# Covering a Helical Phasin Surface with a Two-Helix Minibinder

The target is a phasin domain-containing protein. The binder covers a long, helical face of it, where greasy side chains (leucine, valine, isoleucine, methionine) mix with aromatic rings, glycine, uncharged polar groups and a few charges.

Target sequence: MYTDIFKTFNDQTEKTFGPLYQYNQLVAKNFTALTNLQLEAARQYADIGLAQLQANSQIRDVQGLVASGAKQLETMTRISQQMIEDGKKLAELSQEFKAALESLAADANKG

Starting binder sequence: LFLAAAEFAIRQTKANFLSDVALVLKLLDDDDDDDDDDDELKEKIKELFKKFKAVLARPEELMDKLAKQMAELFDDYTSAQARIFSASSSSSSQ

In silico complex, binder last:
């Protein structure tokens, strides 16, 4: 039967590639969130770096230079804090991916 | 990408700080005045430099940590794919 052979081929294709398709969707979802995180973080760091490049220091005295140096201390601390926040977001994405992968593996076993 | 942007921000902030300190030291050196105001200012500069050095170490540690977190995440993507592919091709299981 021509129709039976065609259906059998389609069923074998789904069994072979079904889990890979679901895996690809999982990775695409997690990678999309990662991409958005990276773009937002990169914008924030780029804004800081661009502000530093564009700093038009009209420093006329030594006290103004000391104040500018203190501002650079504050900026470096802000960068560190942002990096800590980014690390937390990365850890959340990693945990989400691992949890979703375990759920996918469980569903595949139940068929 | 974001790690490159972070490094850019760190390097520019460091460069601005070093430029500020170098300018202050040059102004003090050009001034032939060796009074108490100069000594107090030199101590402020030493404290500022010490604080900046301590603060600078943090971003370098975090950069390394973030790079490792990214590598682990991509390794997880790759390892999961290989494991799923191996399970799908169960005809090779012995």
């Amino acid at each position: 039967m021509y129709t039976d052979i065609f259906k059998t081929f389609n069923d074998q294709t789904e069994k072979t590639f079904g889990p890979l398709y679901q895996y690809n969707q999982l990775v695409a979802k997690n990678f999309t969130a990662l991409t958005n995180l990276q773009l937002e973080a990169a914008r924030q760091y780029a804004d800081i770096g661009l502000a530093q490049l564009q700093a038009n220091s009209q420093i006329r005295d030594v006290q103004g230079l000391v104040a500018s140096g203190a501002k650079q201390l504050e900026t470096m601390t802000r960068i560190s804090q942002q990096m800590i926040e980014d690390g937390k977001k990365l850890a959340e994405l990693s945990q989400e991916f691992k949890a979703a992968l375990e759920s996918l593996a469980a569903d595949a076993n139940k068929g | 990408l974001f790690l490159a942007a972070a490094e850019f921000a760190i390097r520019q902030t460091k460069a601005n700080f070093l430029s500020d300190v170098a300018l202050v030291l040059k102004l003090l050196d050009d001034d032939d005045d060796d009074d108490d105001d100069d000594d107090e200012l030199k101590e402020k500069i030493k404290e500022l430099f010490k604080k900046f050095k301590a603060v600078l170490a943090r971003p370098e540690e975090l950069m390394d940590k973030l790079a490792k977190q990214m590598a682990e995440l991509f390794d997880d993507y790759t390892s999961a794919q290989a494991r799923i592919f191996s399970a799908s091709s169960s005809s090779s299981s012995q």

Two binder helices make nearly all the contacts. Helix 1 lies along the middle of the site, between the target's Ala42 and Val62 on one side and its Leu65 and Met83 on the other. Helix 2 runs from Val62 past Met76 and Leu90 to the target's Tyr23, Phe97 and Leu20.

Structures and outcomes here are all computed: a structure prediction model scores each interface, and nothing is measured. Each trial is compared with the template, the best design so far. Try to predict each outcome before reading it.

## 1. Asn16Tyr/Phe17Leu/Phe52Asn

The template is the starting design. On helix 1, Asn16 hydrogen-bonds to the side chain and backbone of the target's Gln52 and touches Gln72, while Phe17 lies against Gly69 and Gln72. On helix 2, Phe52 covers the target's Gln72, Leu73 and Met76.

Predicted binding is reduced, so the template stays. Tyr16 loses both hydrogen bonds and meets the target's Asn56 and Ile59 instead. Leu17 keeps only Gln72, and Asn52 only Leu73. Lost hydrogen bonds and lost aromatic surface are the likely costs, in unknown shares.

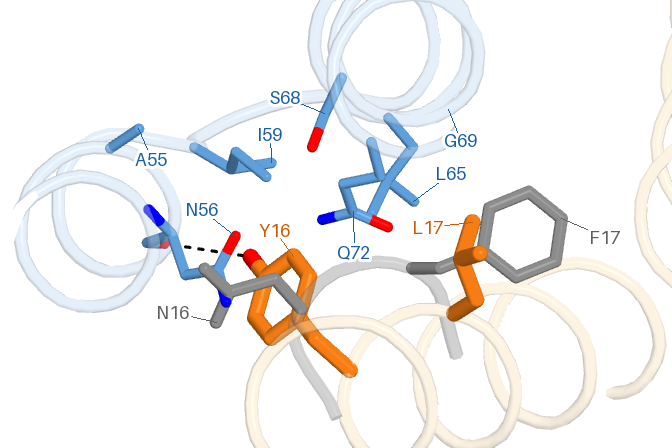
Asn16Tyr and Phe17Leu, with old side chains in gray, new ones in orange and target residues, including Asn56, Ile59, Gly69 and Gln72, in blue. Each close-up shows one of several predicted models, with close polar atoms joined by dashes; only those that persist from model to model count as bonds in the text.

## 2. Leu27Met/Leu48Thr

Leu27, late in helix 1, only grazes the target's Val62. Leu48, in helix 2, sits on Gly69 and Ala70.

Predicted binding is unchanged, and the template is kept. Met27 now meets the target's Val62 and Leu65 firmly, whereas Thr48 has just a light contact with Leu73. The greasy gain at one position may offset the loss at the other.

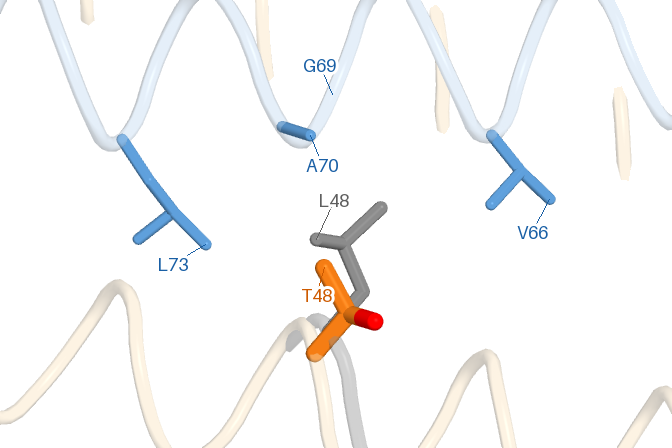
Leu48Thr near the target's Val66, Gly69, Ala70 and Leu73.

## 3. Leu1Tyr/Phe17Tyr

Leu1, in the loop before helix 1, rests on the target's Ala42. Phe17 again covers Gly69 and Gln72.

This pair ranks worse, and the template stands. Tyr1 makes only light contact with the target's Gln38 and Ala42, and Tyr17 only with Gln72. Contact is weakened at both sites, so the likely lesson is that an aromatic ring at position 17 is not enough if it loses its grip.

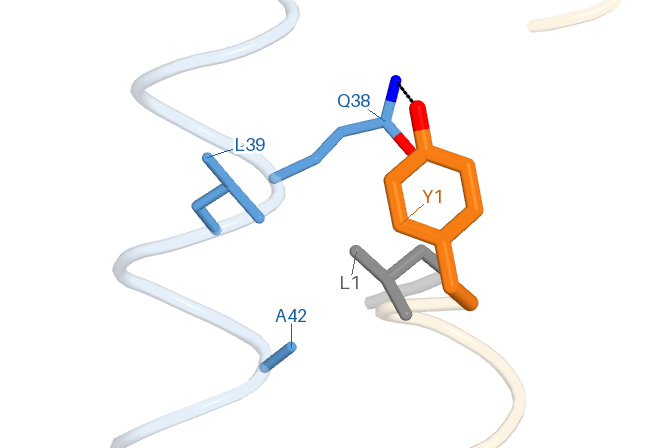
Leu1Tyr near the target's Gln38, Leu39 and Ala42.

## 4. Leu41Ile/Ser88Asn

Leu41, at the start of helix 2, touches the target's Val62. Ser88, near the helix's far end, brushes Thr16, Pro19 and Leu20.

The template remains, with predicted binding unchanged. Ile41 keeps the Val62 contact, as expected of a greasy side chain of equal size. Asn88's side chain gains a hydrogen bond to the backbone of the target's Thr16, but this seems to add little.

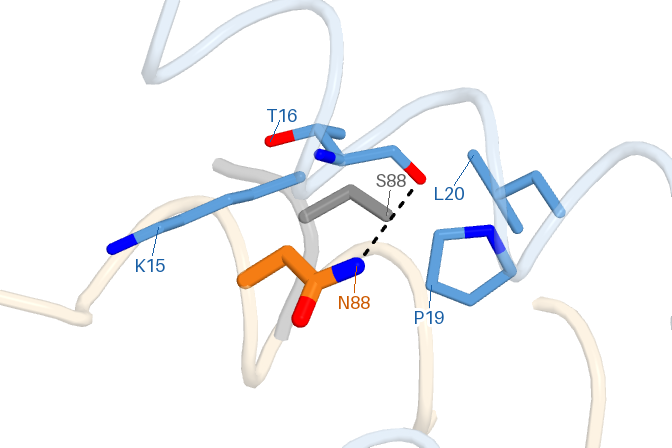
Ser88Asn near the target's Lys15, Thr16, Pro19 and Leu20.

## 5. Ala9Leu/Leu66Arg/Leu73Tyr

Ala9, on helix 1, touches the target's Ile48. On helix 2, Leu66 meets Met83, and Leu73 meets Leu34 and Ser94.

Predicted binding is reduced; the template holds. Yet contacts grow: Leu9 reaches the target's Tyr45, Ile48 and Ile79, and Tyr73 hydrogen-bonds to Asn30. Arg66 bonds to the backbone of Met83, while the binder's Phe8 loses Gly49 and Leu53. The contacts do not settle the matter, though a charge replacing greasy Leu66 is a plausible cost.

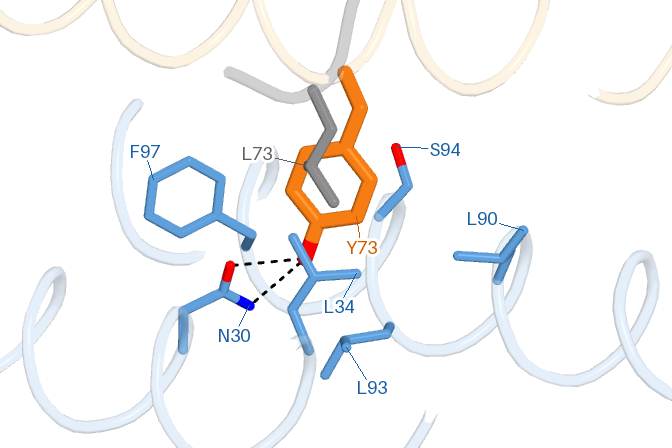
Leu73Tyr near the target's Asn30, Leu34, Leu90, Leu93, Ser94 and Phe97.

## 6. Ile10Val/Leu41Ile/Gln69Trp

Ile10, on helix 1, lies against the target's Met76 and Ile79. Leu41 touches Val62. Gln69, on helix 2, hydrogen-bonds through its side chain to the backbone of Gly87 and touches Leu90.

The triple mutant ranks worse and is dropped. Val10 and Ile41 keep their contacts, but Trp69 has only Gly87 and no hydrogen bond. Since Leu41Ile was tolerated in trial 4, suspicion falls on the other two, and the lost bond at 69 is the clearest change.

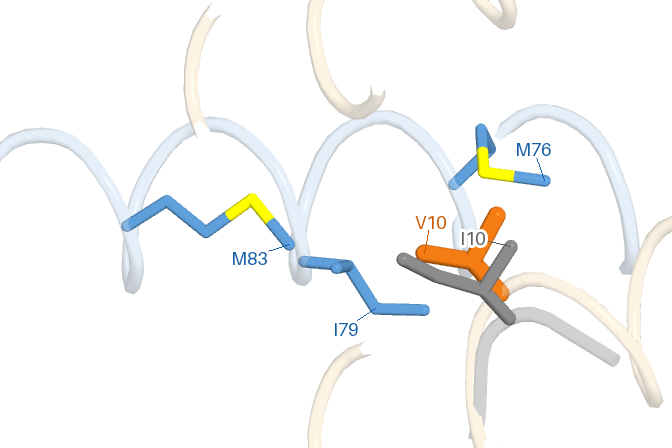
Ile10Val near the target's Met76, Ile79 and Met83.

## 7. Ala9Ile/Arg58Trp/Phe74His

Ala9 touches the target's Ile48. On helix 2, Arg58 touches Ser80, and Phe74 sits against Phe31 and Leu34.

Predicted binding is again reduced, and the template is unchanged. Ile9 meets the target's Tyr45 and Ile79, Trp58 merely skims Ser80, and His74 holds no lasting contact. Histidine is more polar than phenylalanine, which probably suits the greasy Phe31 and Leu34 poorly.

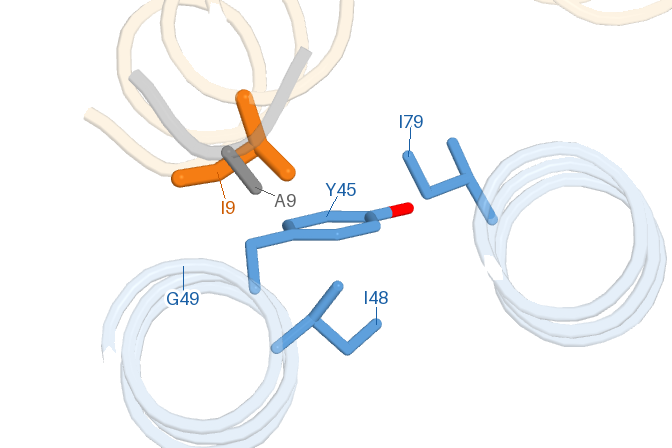
Ala9Ile near the target's Tyr45, Ile48, Gly49 and Ile79.

## 8. Asn16Pro/Tyr77Ile/Ala80Phe

Asn16 still bonds to the target's Gln52. On helix 2, Tyr77 bonds through its backbone to Tyr23 and through its side chain to Asn30, and touches Val27, Phe31 and Phe97. Ala80 meets Tyr23, Phe97 and Leu101.

The design ranks far worse, and the template stays. Pro16 reaches only the target's Asn56. Ile77 keeps the backbone bond to Tyr23 but touches only Phe97, while Phe80 keeps Tyr23 and Leu101. The side-chain hydrogen bonds lost at 16 and 77 are a likely cost.

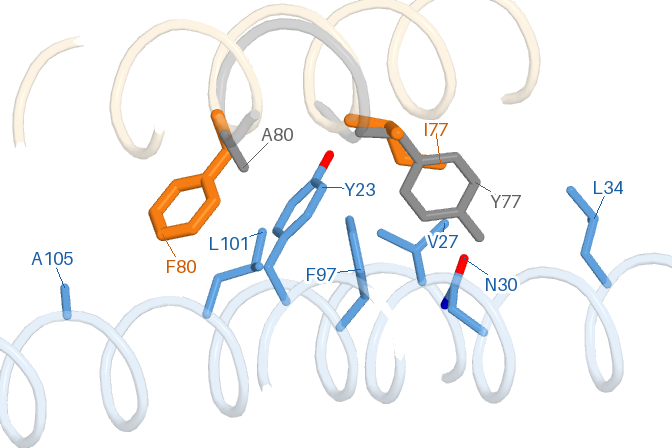
Tyr77Ile and Ala80Phe near the target's Tyr23, Val27, Asn30, Leu34, Phe97, Leu101 and Ala105.

## 9. Ala6Glu/Ile10Met/Leu62Phe

On helix 1, Ala6 touches the target's Tyr45, and Ile10 touches Met76 and Ile79. On helix 2, Leu62 meets Ser80, Met83 and Ile84.

Predicted binding is reduced sharply, so nothing is carried forward. The model finds no trustworthy placement for this binder, leaving no new contacts to interpret. Glu6 brings a negative charge to a largely greasy patch, a plausible but unproven cause.

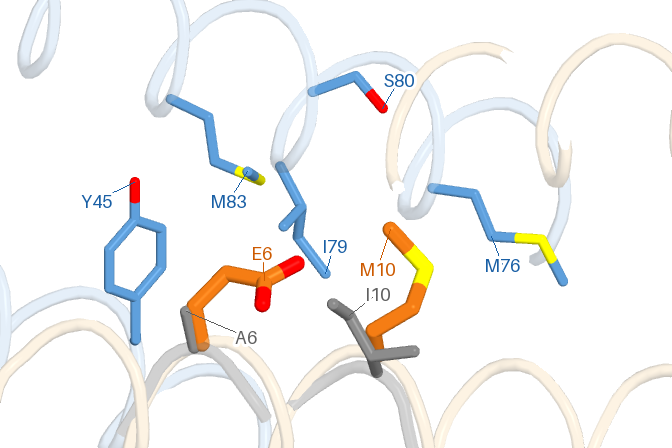
Ala6Glu and Ile10Met near the target's Tyr45, Met76, Ile79, Ser80 and Met83.

## 10. Leu66Phe/Phe74Ile

Both positions are on helix 2: Leu66 touches the target's Met83, and Phe74 touches Phe31 and Leu34.

Predicted binding is unchanged, and the template is retained. Phe66 shifts to the target's Asp86, Gly87 and Leu90, while Ile74 only skims Phe31 and Leu34. Both replacements stay greasy, which may be why the exchange is tolerated.

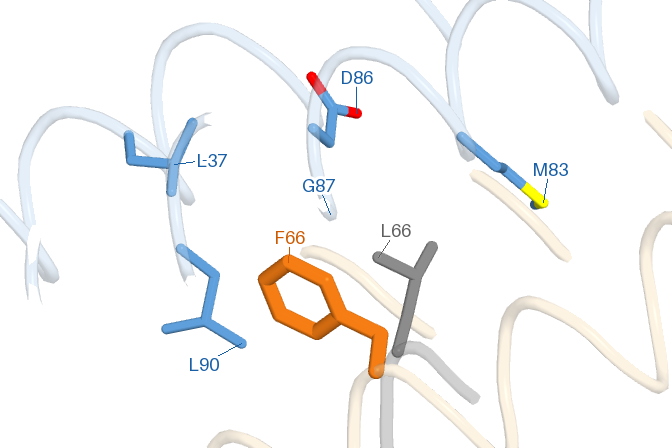
Leu66Phe near the target's Leu37, Met83, Asp86, Gly87 and Leu90.

## 11. Ala9Val/Leu56Ala

Ala9 touches the target's Ile48, and Leu56, on helix 2, touches Met76.

Predicted binding is improved, and this design becomes the template. Val9 meets the target's Tyr45 and Ile79, and Ala56 still reaches Met76. The binder's Thr13 gains a hydrogen bond to Gln52, though Phe8 loses Gly49 and Leu53. Val9's added greasy contact may help, but the two mutations were not separated.

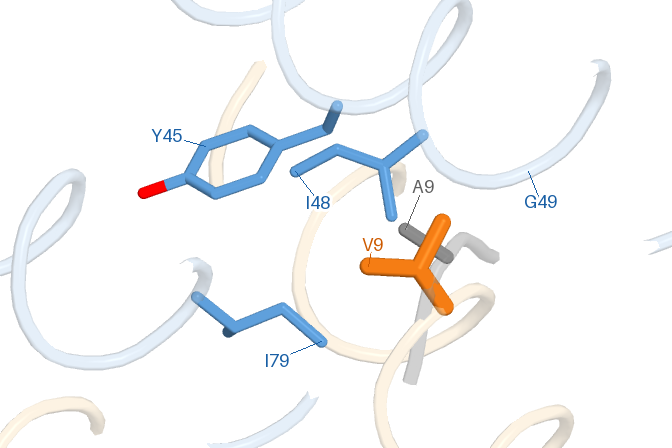
Ala9Val near the target's Tyr45, Ile48, Gly49 and Ile79.

## 12. Arg58Met/Phe85Ile

The template now has Val9 and Ala56. On helix 2, Arg58 grazes the target's Ser80 and Ile84, and Phe85 touches Leu20.

The pair ranks about level with the template, which stays. Met58 meets Ser80 more firmly, and Ile85 keeps Leu20. Arg58 has no salt bridge with the target, so there is probably little to lose there.

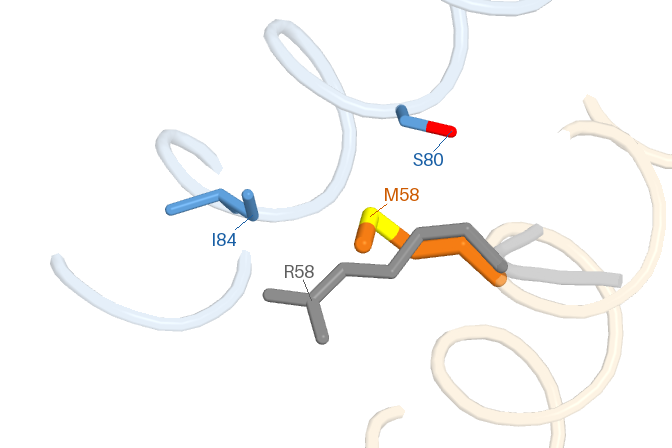
Arg58Met near the target's Ser80 and Ile84.

## 13. Phe2Met/Val55Ala/Ala80Gly

Phe2, opening helix 1, touches the target's Gln38, Ala41, Ala42 and Asp86. On helix 2, Val55 meets Leu73 and Met76, and Ala80 meets Tyr23, Phe97 and Leu101.

The triple mutant ranks better and becomes the template. Met2 meets the target's Leu37, Gln38 and Ala41, while Ala55 and Gly80 have only faint contacts. Gln81's backbone gains a hydrogen bond to Tyr23. Smaller side chains may let helix 2 fit better, but the contacts do not prove it.

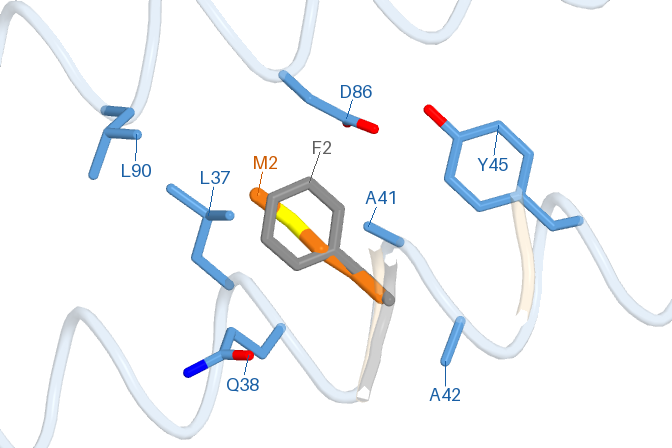
Phe2Met near the target's Leu37, Gln38, Ala41, Ala42, Tyr45, Asp86 and Leu90.

## 14. Asp20Arg/Pro59Phe/Tyr77Asn

Asp20, on helix 1, hydrogen-bonds to the target's Ser68. On helix 2, Pro59 touches Met76, and Tyr77 keeps its bonds to Tyr23 and Asn30, with another from its side chain to the backbone of Phe31.

Predicted binding drops by a wide margin, and the template stays. With no dependable placement, the new contacts cannot be read. Reversing the charge at 20 and removing the aromatic ring at 77 are both plausible causes.

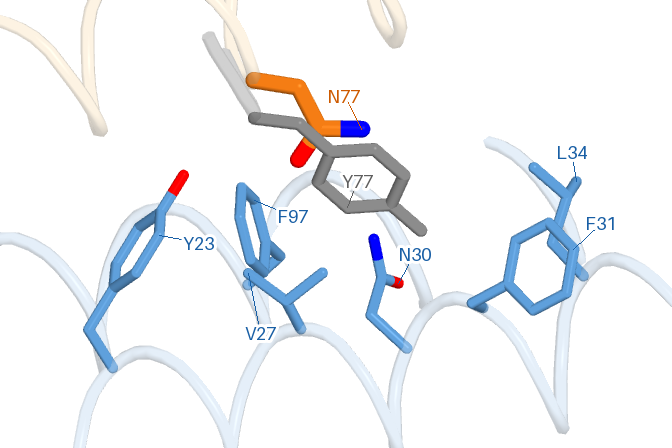
Tyr77Asn near the target's Tyr23, Val27, Asn30, Phe31, Leu34 and Phe97.

## 15. Thr13Leu/Ala56Met/Gly80Met

Thr13, on helix 1, hydrogen-bonds to the target's Gln52 and touches Gln72, Thr75 and Met76. On helix 2, Ala56 touches Met76, and Gly80 grazes Tyr23 and Leu101.

This design ranks far worse and is set aside. Leu13 keeps its neighbors but not the hydrogen bond, Met56 only skims Met76, and Met80 meets Tyr23 and Leu101. Extra bulk at 56 and 80 is a possible cause alongside the lost bond.

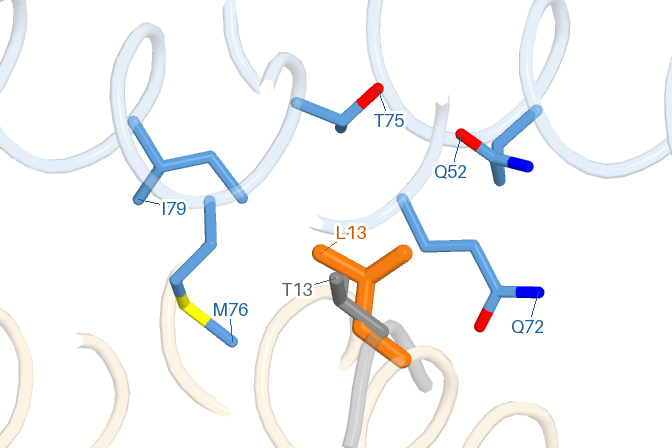
Thr13Leu near the target's Gln52, Gln72, Thr75, Met76 and Ile79.

## 16. Ala6Ile/Ser19Arg/Pro59Ala

Ala6 touches the target's Tyr45. Ser19, also on helix 1, has no lasting contact, and Pro59, on helix 2, touches Met76.

Predicted binding is improved, and the template is replaced. Ile6 meets the target's Tyr45 and Met83, Ala59 keeps Met76, and Arg19 still touches nothing steadily. The larger greasy side chain at 6 is a likely contributor; the contacts say nothing about Arg19's share.

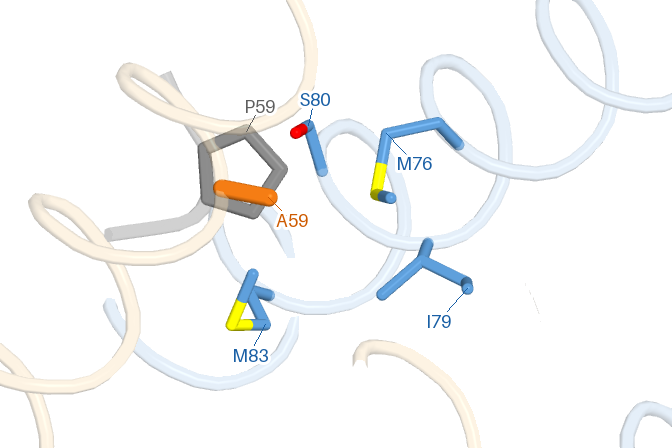
Pro59Ala near the target's Met76, Ile79, Ser80 and Met83.

## 17. Phe17Trp/Asp20Asn/Ala59Val

Phe17 covers the target's Gly69 and Gln72. Asp20's side chain bonds to Ser68 and to the backbone of Gly69. Ala59 touches Met76.

The trio ranks worse, so the template stays. Trp17 keeps only a hydrogen bond from its backbone to Gln72, and Asn20 keeps Ser68 but loses Gly69. Val59 gains the target's Ile79, Ser80 and Met83, evidently without enough benefit. The larger Trp17 probably fits less well than phenylalanine.

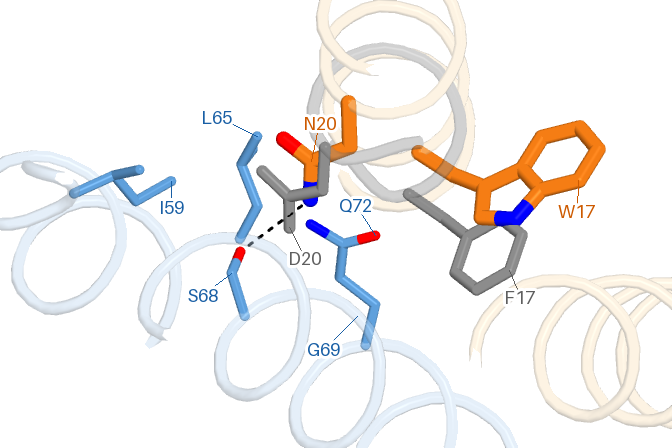
Phe17Trp and Asp20Asn near the target's Ile59, Leu65, Ser68, Gly69 and Gln72.

## 18. Lys44Tyr/Leu62Ile/Arg83Val

All three are on helix 2. Lys44 brushes the target's Val66, Leu62 meets Ser80, Met83 and Ile84, and Arg83 forms a salt bridge with Glu102.

Predicted binding is unchanged, and the template stands. Tyr44 meets Val66 firmly, Ile62 keeps all its contacts, and Val83 just grazes Ala105. Tyr44's gain may compensate for the lost salt bridge.

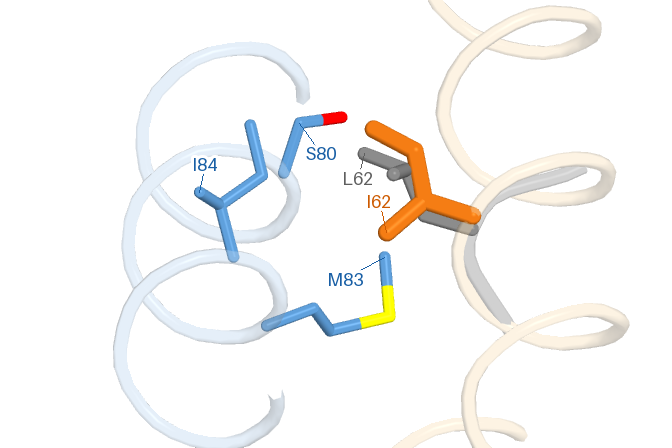
Leu62Ile near the target's Ser80, Met83 and Ile84.

## 19. Val9Met/Ala56Leu/Ala87Thr

Val9 touches the target's Tyr45 and Ile79. On helix 2, Ala56 grazes Met76, and Ala87 grazes Ala105, Ala108 and Asn109.

Predicted binding is unchanged, so the template is kept. Met9 meets the target's Tyr45, Ile48 and Gly49, Leu56 meets Met76, and Thr87 meets Ala108 and Asn109. These gains bring no visible benefit, perhaps because Met2 loses Tyr45.

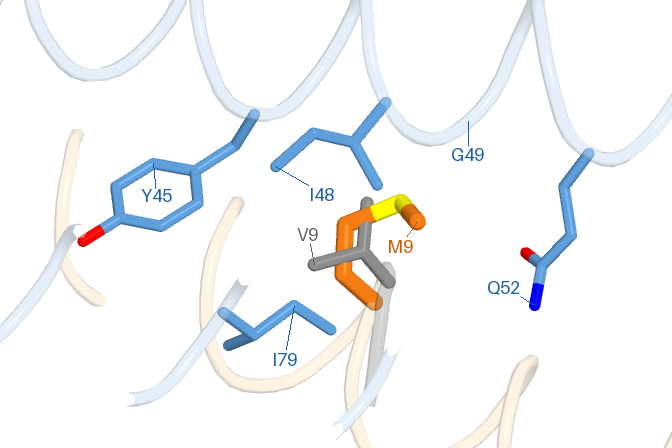
Val9Met near the target's Tyr45, Ile48, Gly49, Gln52 and Ile79.

## The overall best design

The best design is the one from trial 16, predicted to bind far better than the start. It carries Phe2Met, Ala6Ile, Ala9Val, Ser19Arg, Val55Ala, Leu56Ala, Pro59Ala and Ala80Gly.

Final binder sequence: LMLAAIEFVIRQTKANFLRDVALVLKLLDDDDDDDDDDDELKEKIKELFKKFKAAAARAEELMDKLAKQMAELFDDYTSGQARIFSASSSSSSQ

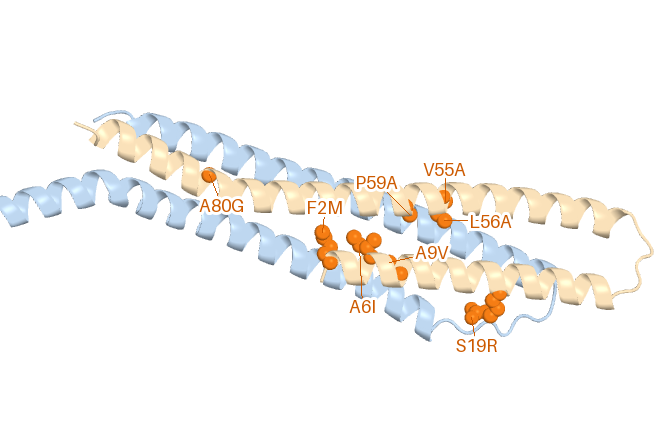
The whole final complex, with the target in pale blue, the binder in pale orange and the side chains that differ from the start as orange spheres.

## What this target wants from a binder

The predictions favor greasy side chains on helix 1 facing the target's Tyr45, Met76, Ile79 and Met83. Isoleucine suits position 6, where glutamate came with a severe loss. Valine appears in an improved design at 9, and isoleucine is the safest choice at 10. Phenylalanine is favored at 17: leucine, tyrosine and tryptophan all came with losses, though never alone.

Polar positions matter too. Asn16 and Asp20 are best kept, since every design replacing them ranks worse. Thr13 and Gln69 also look worth keeping, on one trial each.

On helix 2, Tyr77 stands out for its contacts with the target's Tyr23, Asn30, Phe31 and Phe97; both replacements came with large losses. Positions 41 and 62 accept leucine or isoleucine. Positions 66 and 74 tolerate a greasy swap, while arginine at 66 and histidine at 74 appear in weaker designs. Small residues are favored at 55, 59 and 80. Position 56 is less clear, since alanine and leucine rank alike there.

The predictions advise against charge in greasy patches, proline at position 16, and bulk added merely to gain contacts. Because mutations were always tried together, each of these preferences is a lead to test singly.